The binder covered a largely helical surface of an acyl carrier protein from Streptomycetaceae, where exposed hydrophobic side chains lay among polar and charged ones. All structures and outcomes here were computed, not measured.

Target sequence: MLAVWRTVIGSDLGPDDHFFEVGGNSLLAVRLLTAVRDAGFGSVSLRELYAHPSPAALAAGLSAPATPSAASGPAARG

Starting design, a 94-residue minibinder: SAHEVIPVIIASILDIIKEPATEKQVEAQAKKFAKLGPGLGYIYRRMARFALKYSRSATFDLLDEALEIYMNHSDVNIILKKISRVIDRLEAAN

Predicted starting complex, target first:
């Protein structure tokens, strides 16, 4: 999760840094979620990001990354 | 390209959630998007008016479906058609 955030935002942020405090904006929010889904966290929504606006808080609010089924973590099912 | 404008439109609606736009502002922005490609002004106007009329929660439903459609299609015309259908469905549900 954190590595995707650093790639999209372009800064060395920590797990508790708030999206909008580290240079986030609405366009970066959309781009972030695109990158998060591409990395295999596919159930992540704009609603969840806006409710949980840090890497750690967003990860804690999620039940499972979207590898095509309800698998937890990045374990792929194909 | 017109495809790459879709994320900008979604972002603009997120800004309306944070700070609601006037009808005049919506129309001015719709005209700007219309210059970037066919249907872009129309879809922005539909989504912006949805955000102004319906709940924050319903608007997030719209935006999350729009993002999913954007990610799964490369043809901007297919994206616009599918987003329009989502708006119709959500309006009927609210």
């Amino acid at each position: 999760m954190l590595a995707v955030w650093r790639t999209v935002i372009g800064s060395d942020l920590g797990p508790d840094d708030h999206f909008f405090e580290v240079g986030g904006n609405s366009l970066l929010a959309v781009r972030l979620l695109t990158a998060v889904r591409d990395a295999g966290f596919g159930s992540v929504s704009l609603r969840e990001l806006y409710a949980h606006p840090s890497p750690a808080a967003l990860a804690a609010g999620l039940s499972a990354p979207a590898t095509p089924s309800a698998a937890s973590g990045p374990a792929a099912r194909g | 390209s017109a495809h790459e404008v879709i994320p900008v439109i979604i972002a603009s609606i997120l800004d309306i959630i944070k700070e609601p736009a006037t009808e005049k502002q919506v129309e001015a922005q719709a005209k700007k998007f219309a210059k970037l490609g066919p249907g872009l002004g129309y879809i922005y106007r539909r989504m912006a008016r949805f955000a102004l009329k319906y709940s924050r929660s319903a608007t997030f439903d719209l935006l999350d479906e729009a993002l999913e459609i954007y990610m799964n299609h490369s043809d901007v015309n297919i994206i616009l058609k599918k987003i329009s259908r989502v708006i119709d469905r959500l309006e009927a549900a609210n």

The binder's first helix lay against target Ser26, Leu27 and Val30, while its fourth ran from target Arg47 past Leu33 to Arg37. Every substitution was made in the binder, starting from the running best.

## Trial 1: position 64

Glutamate went in place of Asp64, which touched target Ser45 and Leu46 and hydrogen-bonded to the latter's backbone. With this substitution, the binder was predicted to bind more loosely. Glu64 kept those contacts and reached target Arg47's backbone, but binder Ser57 lost a hydrogen bond to that arginine. The longer side chain may have disturbed its neighbours.

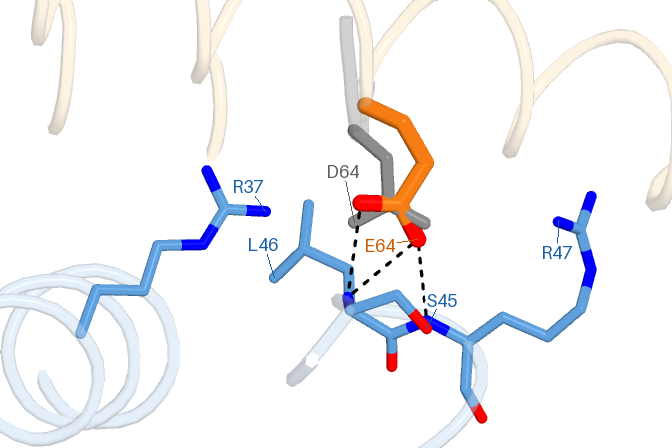
Glutamate in place of Asp64 near target Ser45, Leu46 and Arg47, with the old side chain gray, the new orange and target residues blue. Each close-up shows one of several predicted models, with close polar atoms joined by dashes; the text counts only contacts that most of the models share.

## Trial 2: positions 11, 14 and 67

Glutamine went in place of Ala11, phenylalanine in place of Leu14 and glutamate in place of Leu67. The old residues touched target Ser26 and Leu27; Ser26, Leu46 and Tyr50; and Leu33, respectively. The binder bearing all three fell far below the running best in predicted binding. No reliable arrangement emerged. Crowding or a charge against a hydrophobic patch could have been responsible.

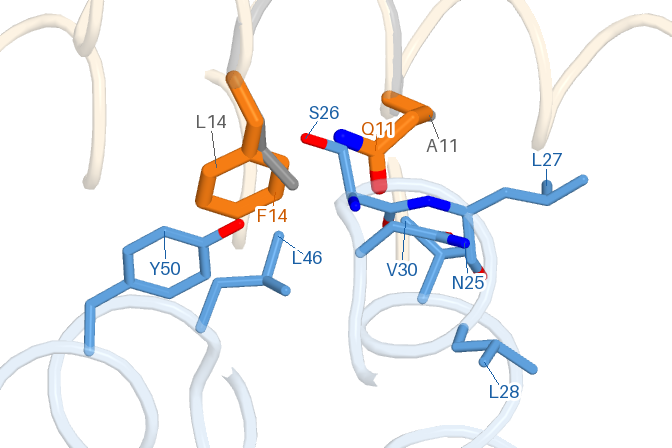
Gln11 and Phe14 near target Ser26, Leu27 and Tyr50, with the variant overlaid on the earlier pose.

## Trial 3: position 61

Glycine went in place of Asp61, which formed a salt bridge with target Arg47. Variant versus running best: predicted binding was about the same, and aspartate stayed. Gly61 hardly reached the arginine, while binder Asn72 gained a hydrogen bond to target Arg37. The bridge was apparently dispensable, or its loss was offset.

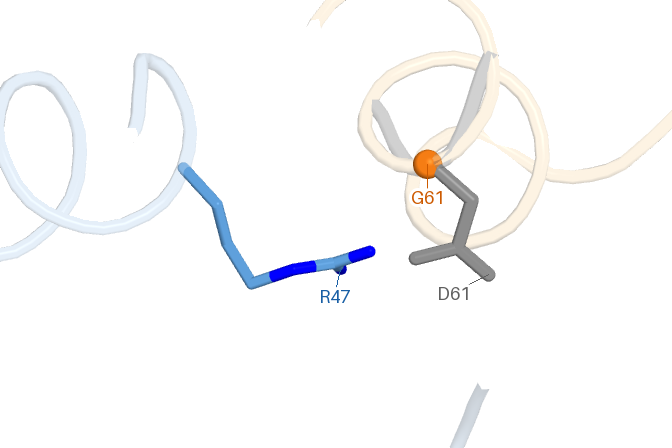
Glycine in place of Asp61 near target Arg47, with the old binder overlaid on the new pose.

## Trial 4: position 67

Phenylalanine went in place of Leu67, which rested on target Leu33. The variant was a better predicted binder and became the running best. Phe67 touched target Val30, Leu33, Thr34 and Arg37. Its broad ring probably covered nonpolar surface that leucine had left exposed.

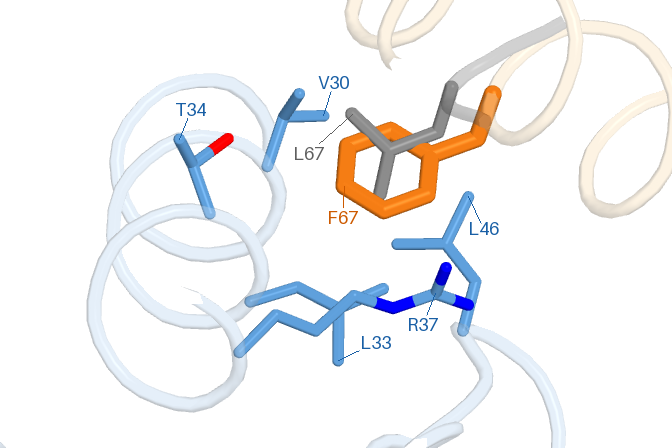
Phenylalanine in place of Leu67 among target Val30, Leu33, Thr34 and Arg37.

## Trial 5: position 68

Aspartate went in place of Glu68, the salt-bridge partner of target Arg37. Once substituted, the binder was expected to bind much as before, so glutamate stayed. Asp68 kept the bridge, suggesting that either length of acid could reach the flexible arginine.

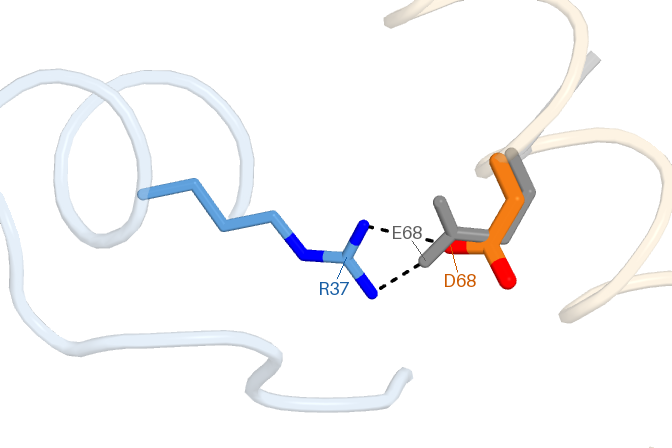
Aspartate in place of Glu68 beside target Arg37.

## Trial 6: position 15

Lysine went in place of Asp15, which hydrogen-bonded to target Ser26. The binder bearing lysine underperformed the running best in the prediction. Lys15 scarcely met the serine, and binder Leu14 lost contact with it too. A short hydrogen-bond acceptor probably suited this hydroxyl better than a long, positive side chain.

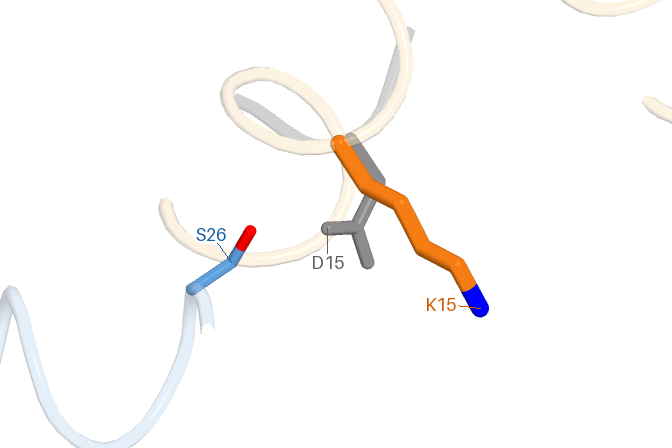
Lysine in place of Asp15 near target Ser26.

## Trial 7: positions 57, 64 and 67

Proline went in place of Ser57, isoleucine in place of Asp64 and leucine in place of Phe67. The serine hydrogen-bonded to target Arg47, the aspartate to the backbone of target Leu46 and Arg47, and the ring covered the patch around target Leu33. Set against the running best, the variant was predicted to bind far more weakly. Its placement was too uncertain to assign contacts. Losing polar groups and hydrophobic coverage together was a plausible cause.

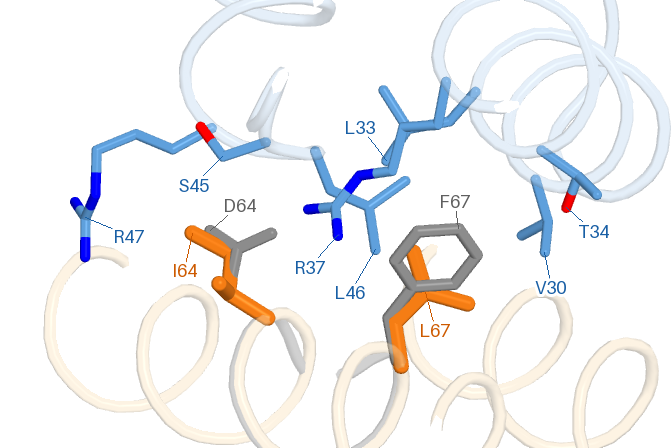
Ile64 and Leu67 near target Leu33, Leu46 and Arg47, with the variant overlaid on the earlier pose.

## Trial 8: position 8

Isoleucine went in place of Val8, which only grazed target Leu27. The variant was about as good a predicted binder as the running best and was not kept. Ile8 also just brushed the leucine, probably too peripheral for an extra carbon to matter.

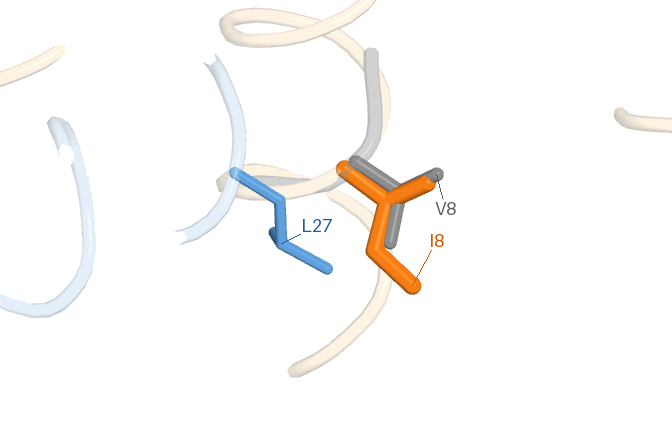
Isoleucine in place of Val8 near target Leu27.

## Trial 9: position 71

Tyrosine went in place of Met71, which by then touched only target Thr34. With tyrosine, the binder was predicted to bind more tightly and became the running best. Tyr71 lay against target Thr34, Arg37 and Asp38, hydrogen-bonding to the last. Elsewhere, binder Asp64 traded packing for a salt bridge to target Arg47, and binder Ser57 lost a hydrogen bond there. A ring tipped with a hydroxyl likely suited this polar edge.

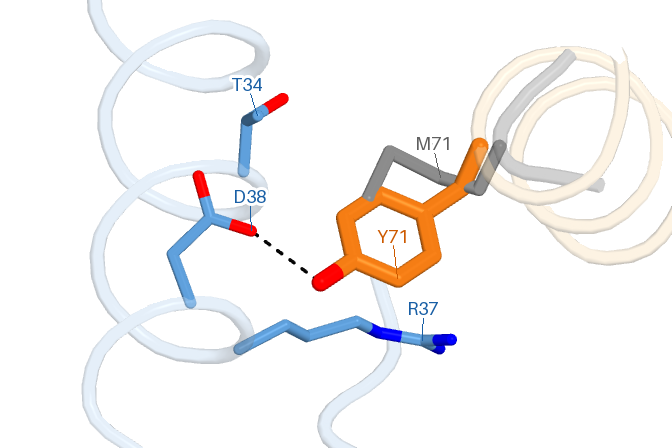
Tyrosine in place of Met71 beside target Thr34, Arg37 and Asp38.

## Trial 10: position 11

Lysine went in place of Ala11, which nestled against target Ser26 and Leu27. The binder bearing it was computed to perform far worse than the running best. Lys11 touched the same residues, and binder Ser57 regained its bond to target Arg47, so the contacts did not explain the drop. Perhaps the space was too tight for a long, charged side chain.

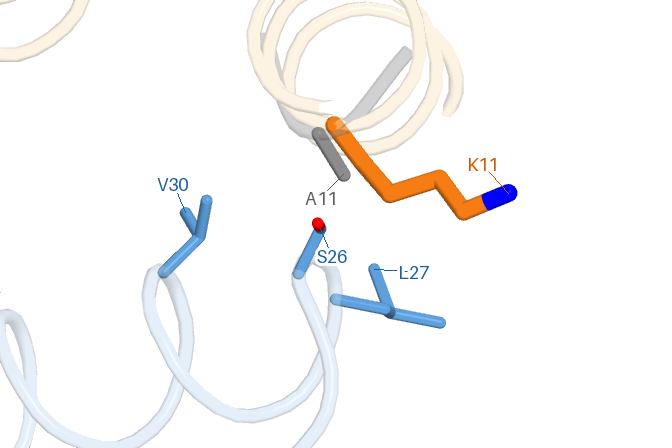
Lysine in place of Ala11 beside target Ser26, Leu27 and Val30.

## Trial 11: position 68

Aspartate again went in place of Glu68, still paired with target Arg37. Compared with the running best, the variant was predicted to bind tighter, and it was carried forward. The bridge persisted, and binder Tyr71 gained a hydrogen bond to target Asp38's backbone. The shorter acid may have let the tyrosine settle, a benefit unavailable in trial 5, when methionine held that position.

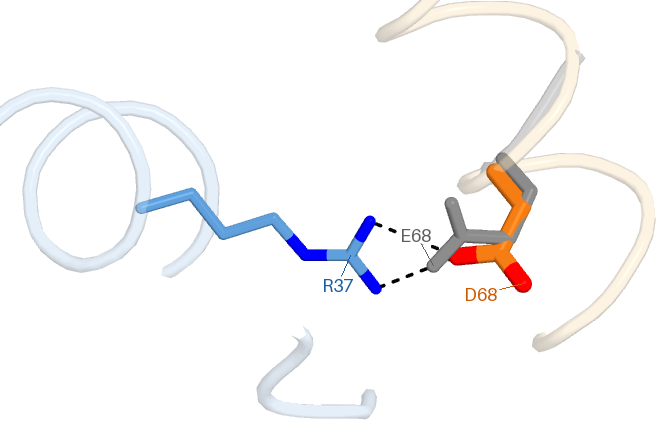
Aspartate in place of Glu68 next to target Arg37.

## Trial 12: positions 11, 15 and 68

Leucine went in place of Ala11, asparagine in place of Asp15 and glutamate in place of Asp68. The old residues respectively touched target Ser26 and Leu27, hydrogen-bonded to Ser26, and paired with Arg37. The variant was a far worse predicted binder than the running best. No dependable complex was obtained. Bulk at position 11 was a suspect, as in trials 2 and 10, but the effects could not be separated.

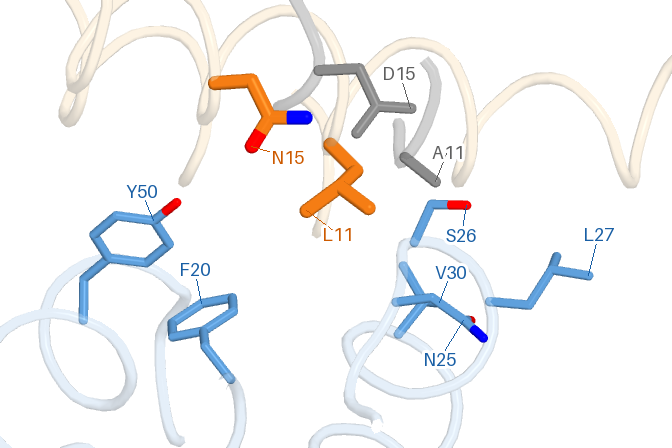
Leu11 and Asn15 near target Ser26, Leu27 and Val30.

## Trial 13: positions 14, 29 and 43

Glutamine went in place of Leu14, arginine in place of Gln29 and valine in place of Ile43. Only the leucine had steady contacts, with target Ser26, Leu46 and Tyr50. So substituted, the binder was expected to bind more tightly, and all three were kept. Gln14 preserved the packing and hydrogen-bonded to target Tyr50 and the Ser26 backbone. Binder Lys18 now bonded to both residues and touched target Phe20. This polar network was the likeliest reason, although Arg29 and Val43, still without steady contacts, could have contributed indirectly.

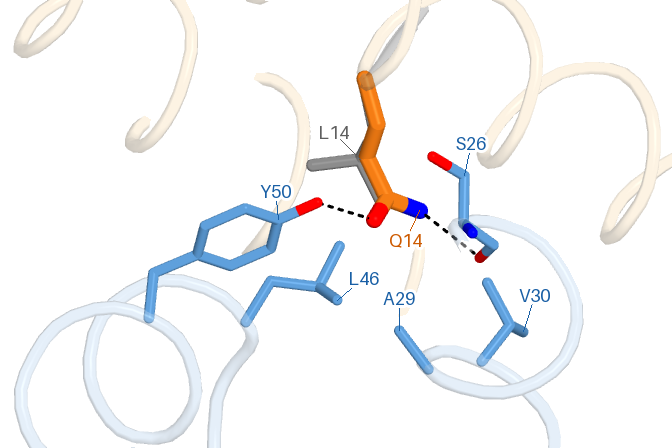
Glutamine in place of Leu14 among target Ser26, Leu46 and Tyr50.

## Trial 14: position 56

Tyrosine went in place of Arg56, which barely reached target Tyr50. The binder bearing it performed much like the running best in the prediction, and arginine stayed. Tyr56 leaned on target Arg77, near the chain's end, where a probably mobile partner offered little.

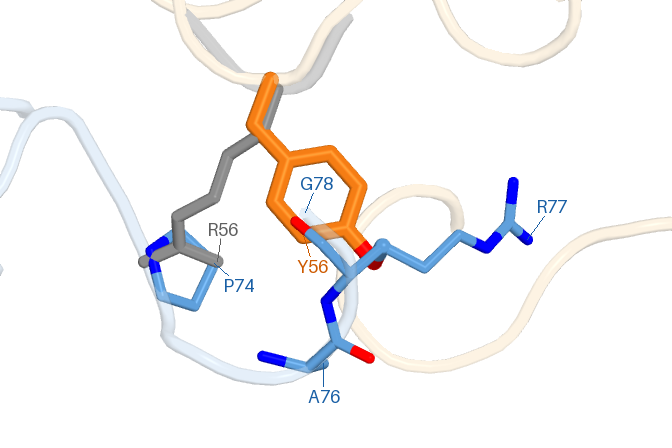
Tyrosine in place of Arg56 near target Arg77, with the old binder overlaid on the new pose.

## Trial 15: positions 14, 56 and 71

Leucine went in place of Gln14, lysine in place of Arg56 and methionine in place of Tyr71. The glutamine bonded to target Ser26 and Tyr50, the arginine grazed Tyr50, and the tyrosine bonded to target Asp38. Variant versus running best: predicted binding was far weaker. Leu14 kept only the packing, Met71 touched only target Thr34, and Lys56 had no steady partner. Binder Lys18 also left target Phe20 and Ser26. Losing hydrogen bonds at both ends of the interface probably drove the decline.

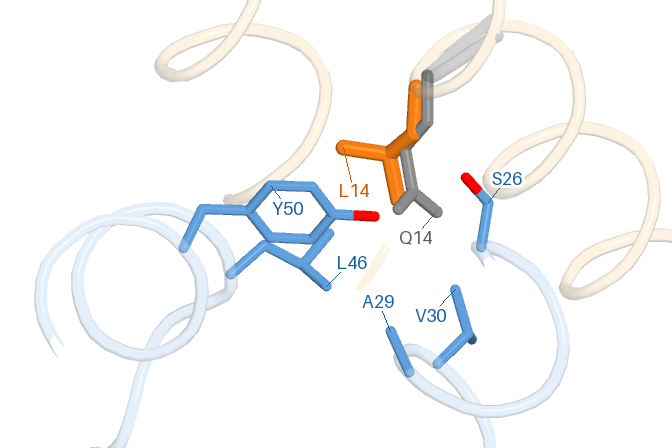
Leucine in place of Gln14 among target Ser26, Leu46 and Tyr50.

## Trial 16: positions 14, 61 and 67

Leucine went in place of Gln14, tyrosine in place of Asp61 and leucine in place of Phe67. The old residues respectively bonded to target Ser26 and Tyr50, paired with Arg47, and covered Val30, Leu33 and Arg37. The variant was a far worse predicted binder than the running best. The hydrogen bonds from binder positions 14 and 18 vanished, Tyr61 hardly met target Arg47, and Leu67 touched target Leu33 and Leu46 instead. The losses probably compounded, though none was isolated.

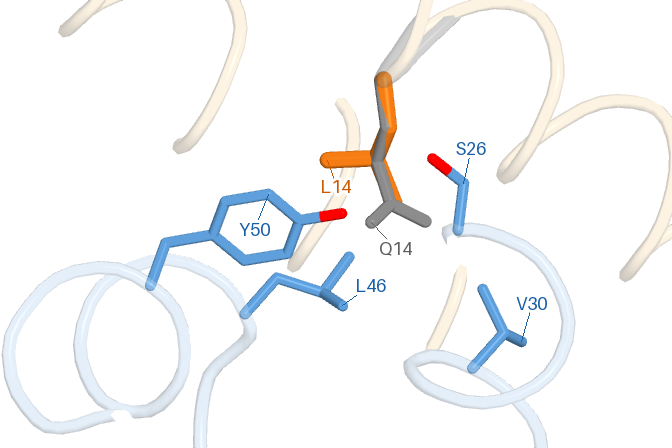
Leucine in place of Gln14 near target Ser26, Leu46 and Tyr50, with the old binder overlaid on the new pose.

## The overall best

The design from trial 13 finished best, carrying Gln14, Arg29, Val43, Phe67, Asp68 and Tyr71. It was predicted to bind far better than the start, with a confidently modelled interface.

Final design: SAHEVIPVIIASIQDIIKEPATEKQVEARAKKFAKLGPGLGYVYRRMARFALKYSRSATFDLLDEAFDIYYNHSDVNIILKKISRVIDRLEAAN

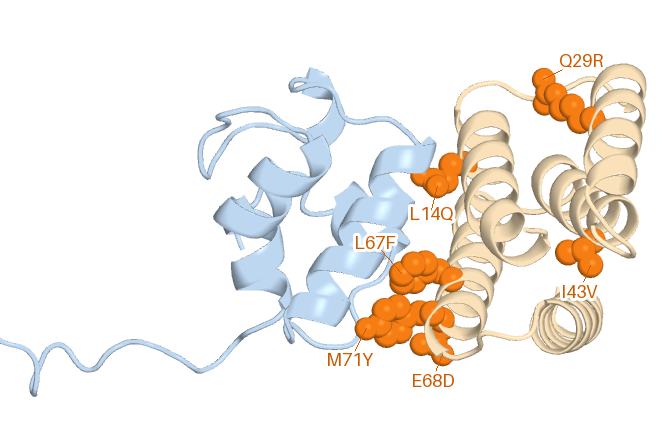
The final complex, with the target pale blue, the binder pale orange and side chains differing from the start as orange spheres.

The predictions favored a hydrophobic centre with polar partners at either end. In the centre, binder Phe67 covered target Val30 and Leu33 better than leucine did, while Phe60, never varied, rested on target Leu46 and Tyr50. At one end, target Ser26 and Tyr50 suited the hydrogen-bonding binder residues Gln14, Asp15 and Lys18. At the other, target Arg37 and Asp38 suited a short acid at binder position 68 with tyrosine at 71. Aspartate was preferred to glutamate at binder position 64, against the backbone of target Leu46 and Arg47.

The substitutions tried alone at binder positions 8, 56 and 61 mattered little. The predictions argued against anything bulky in place of binder Ala11, lysine at position 15, and combinations that stripped away the polar bonds around target Ser26.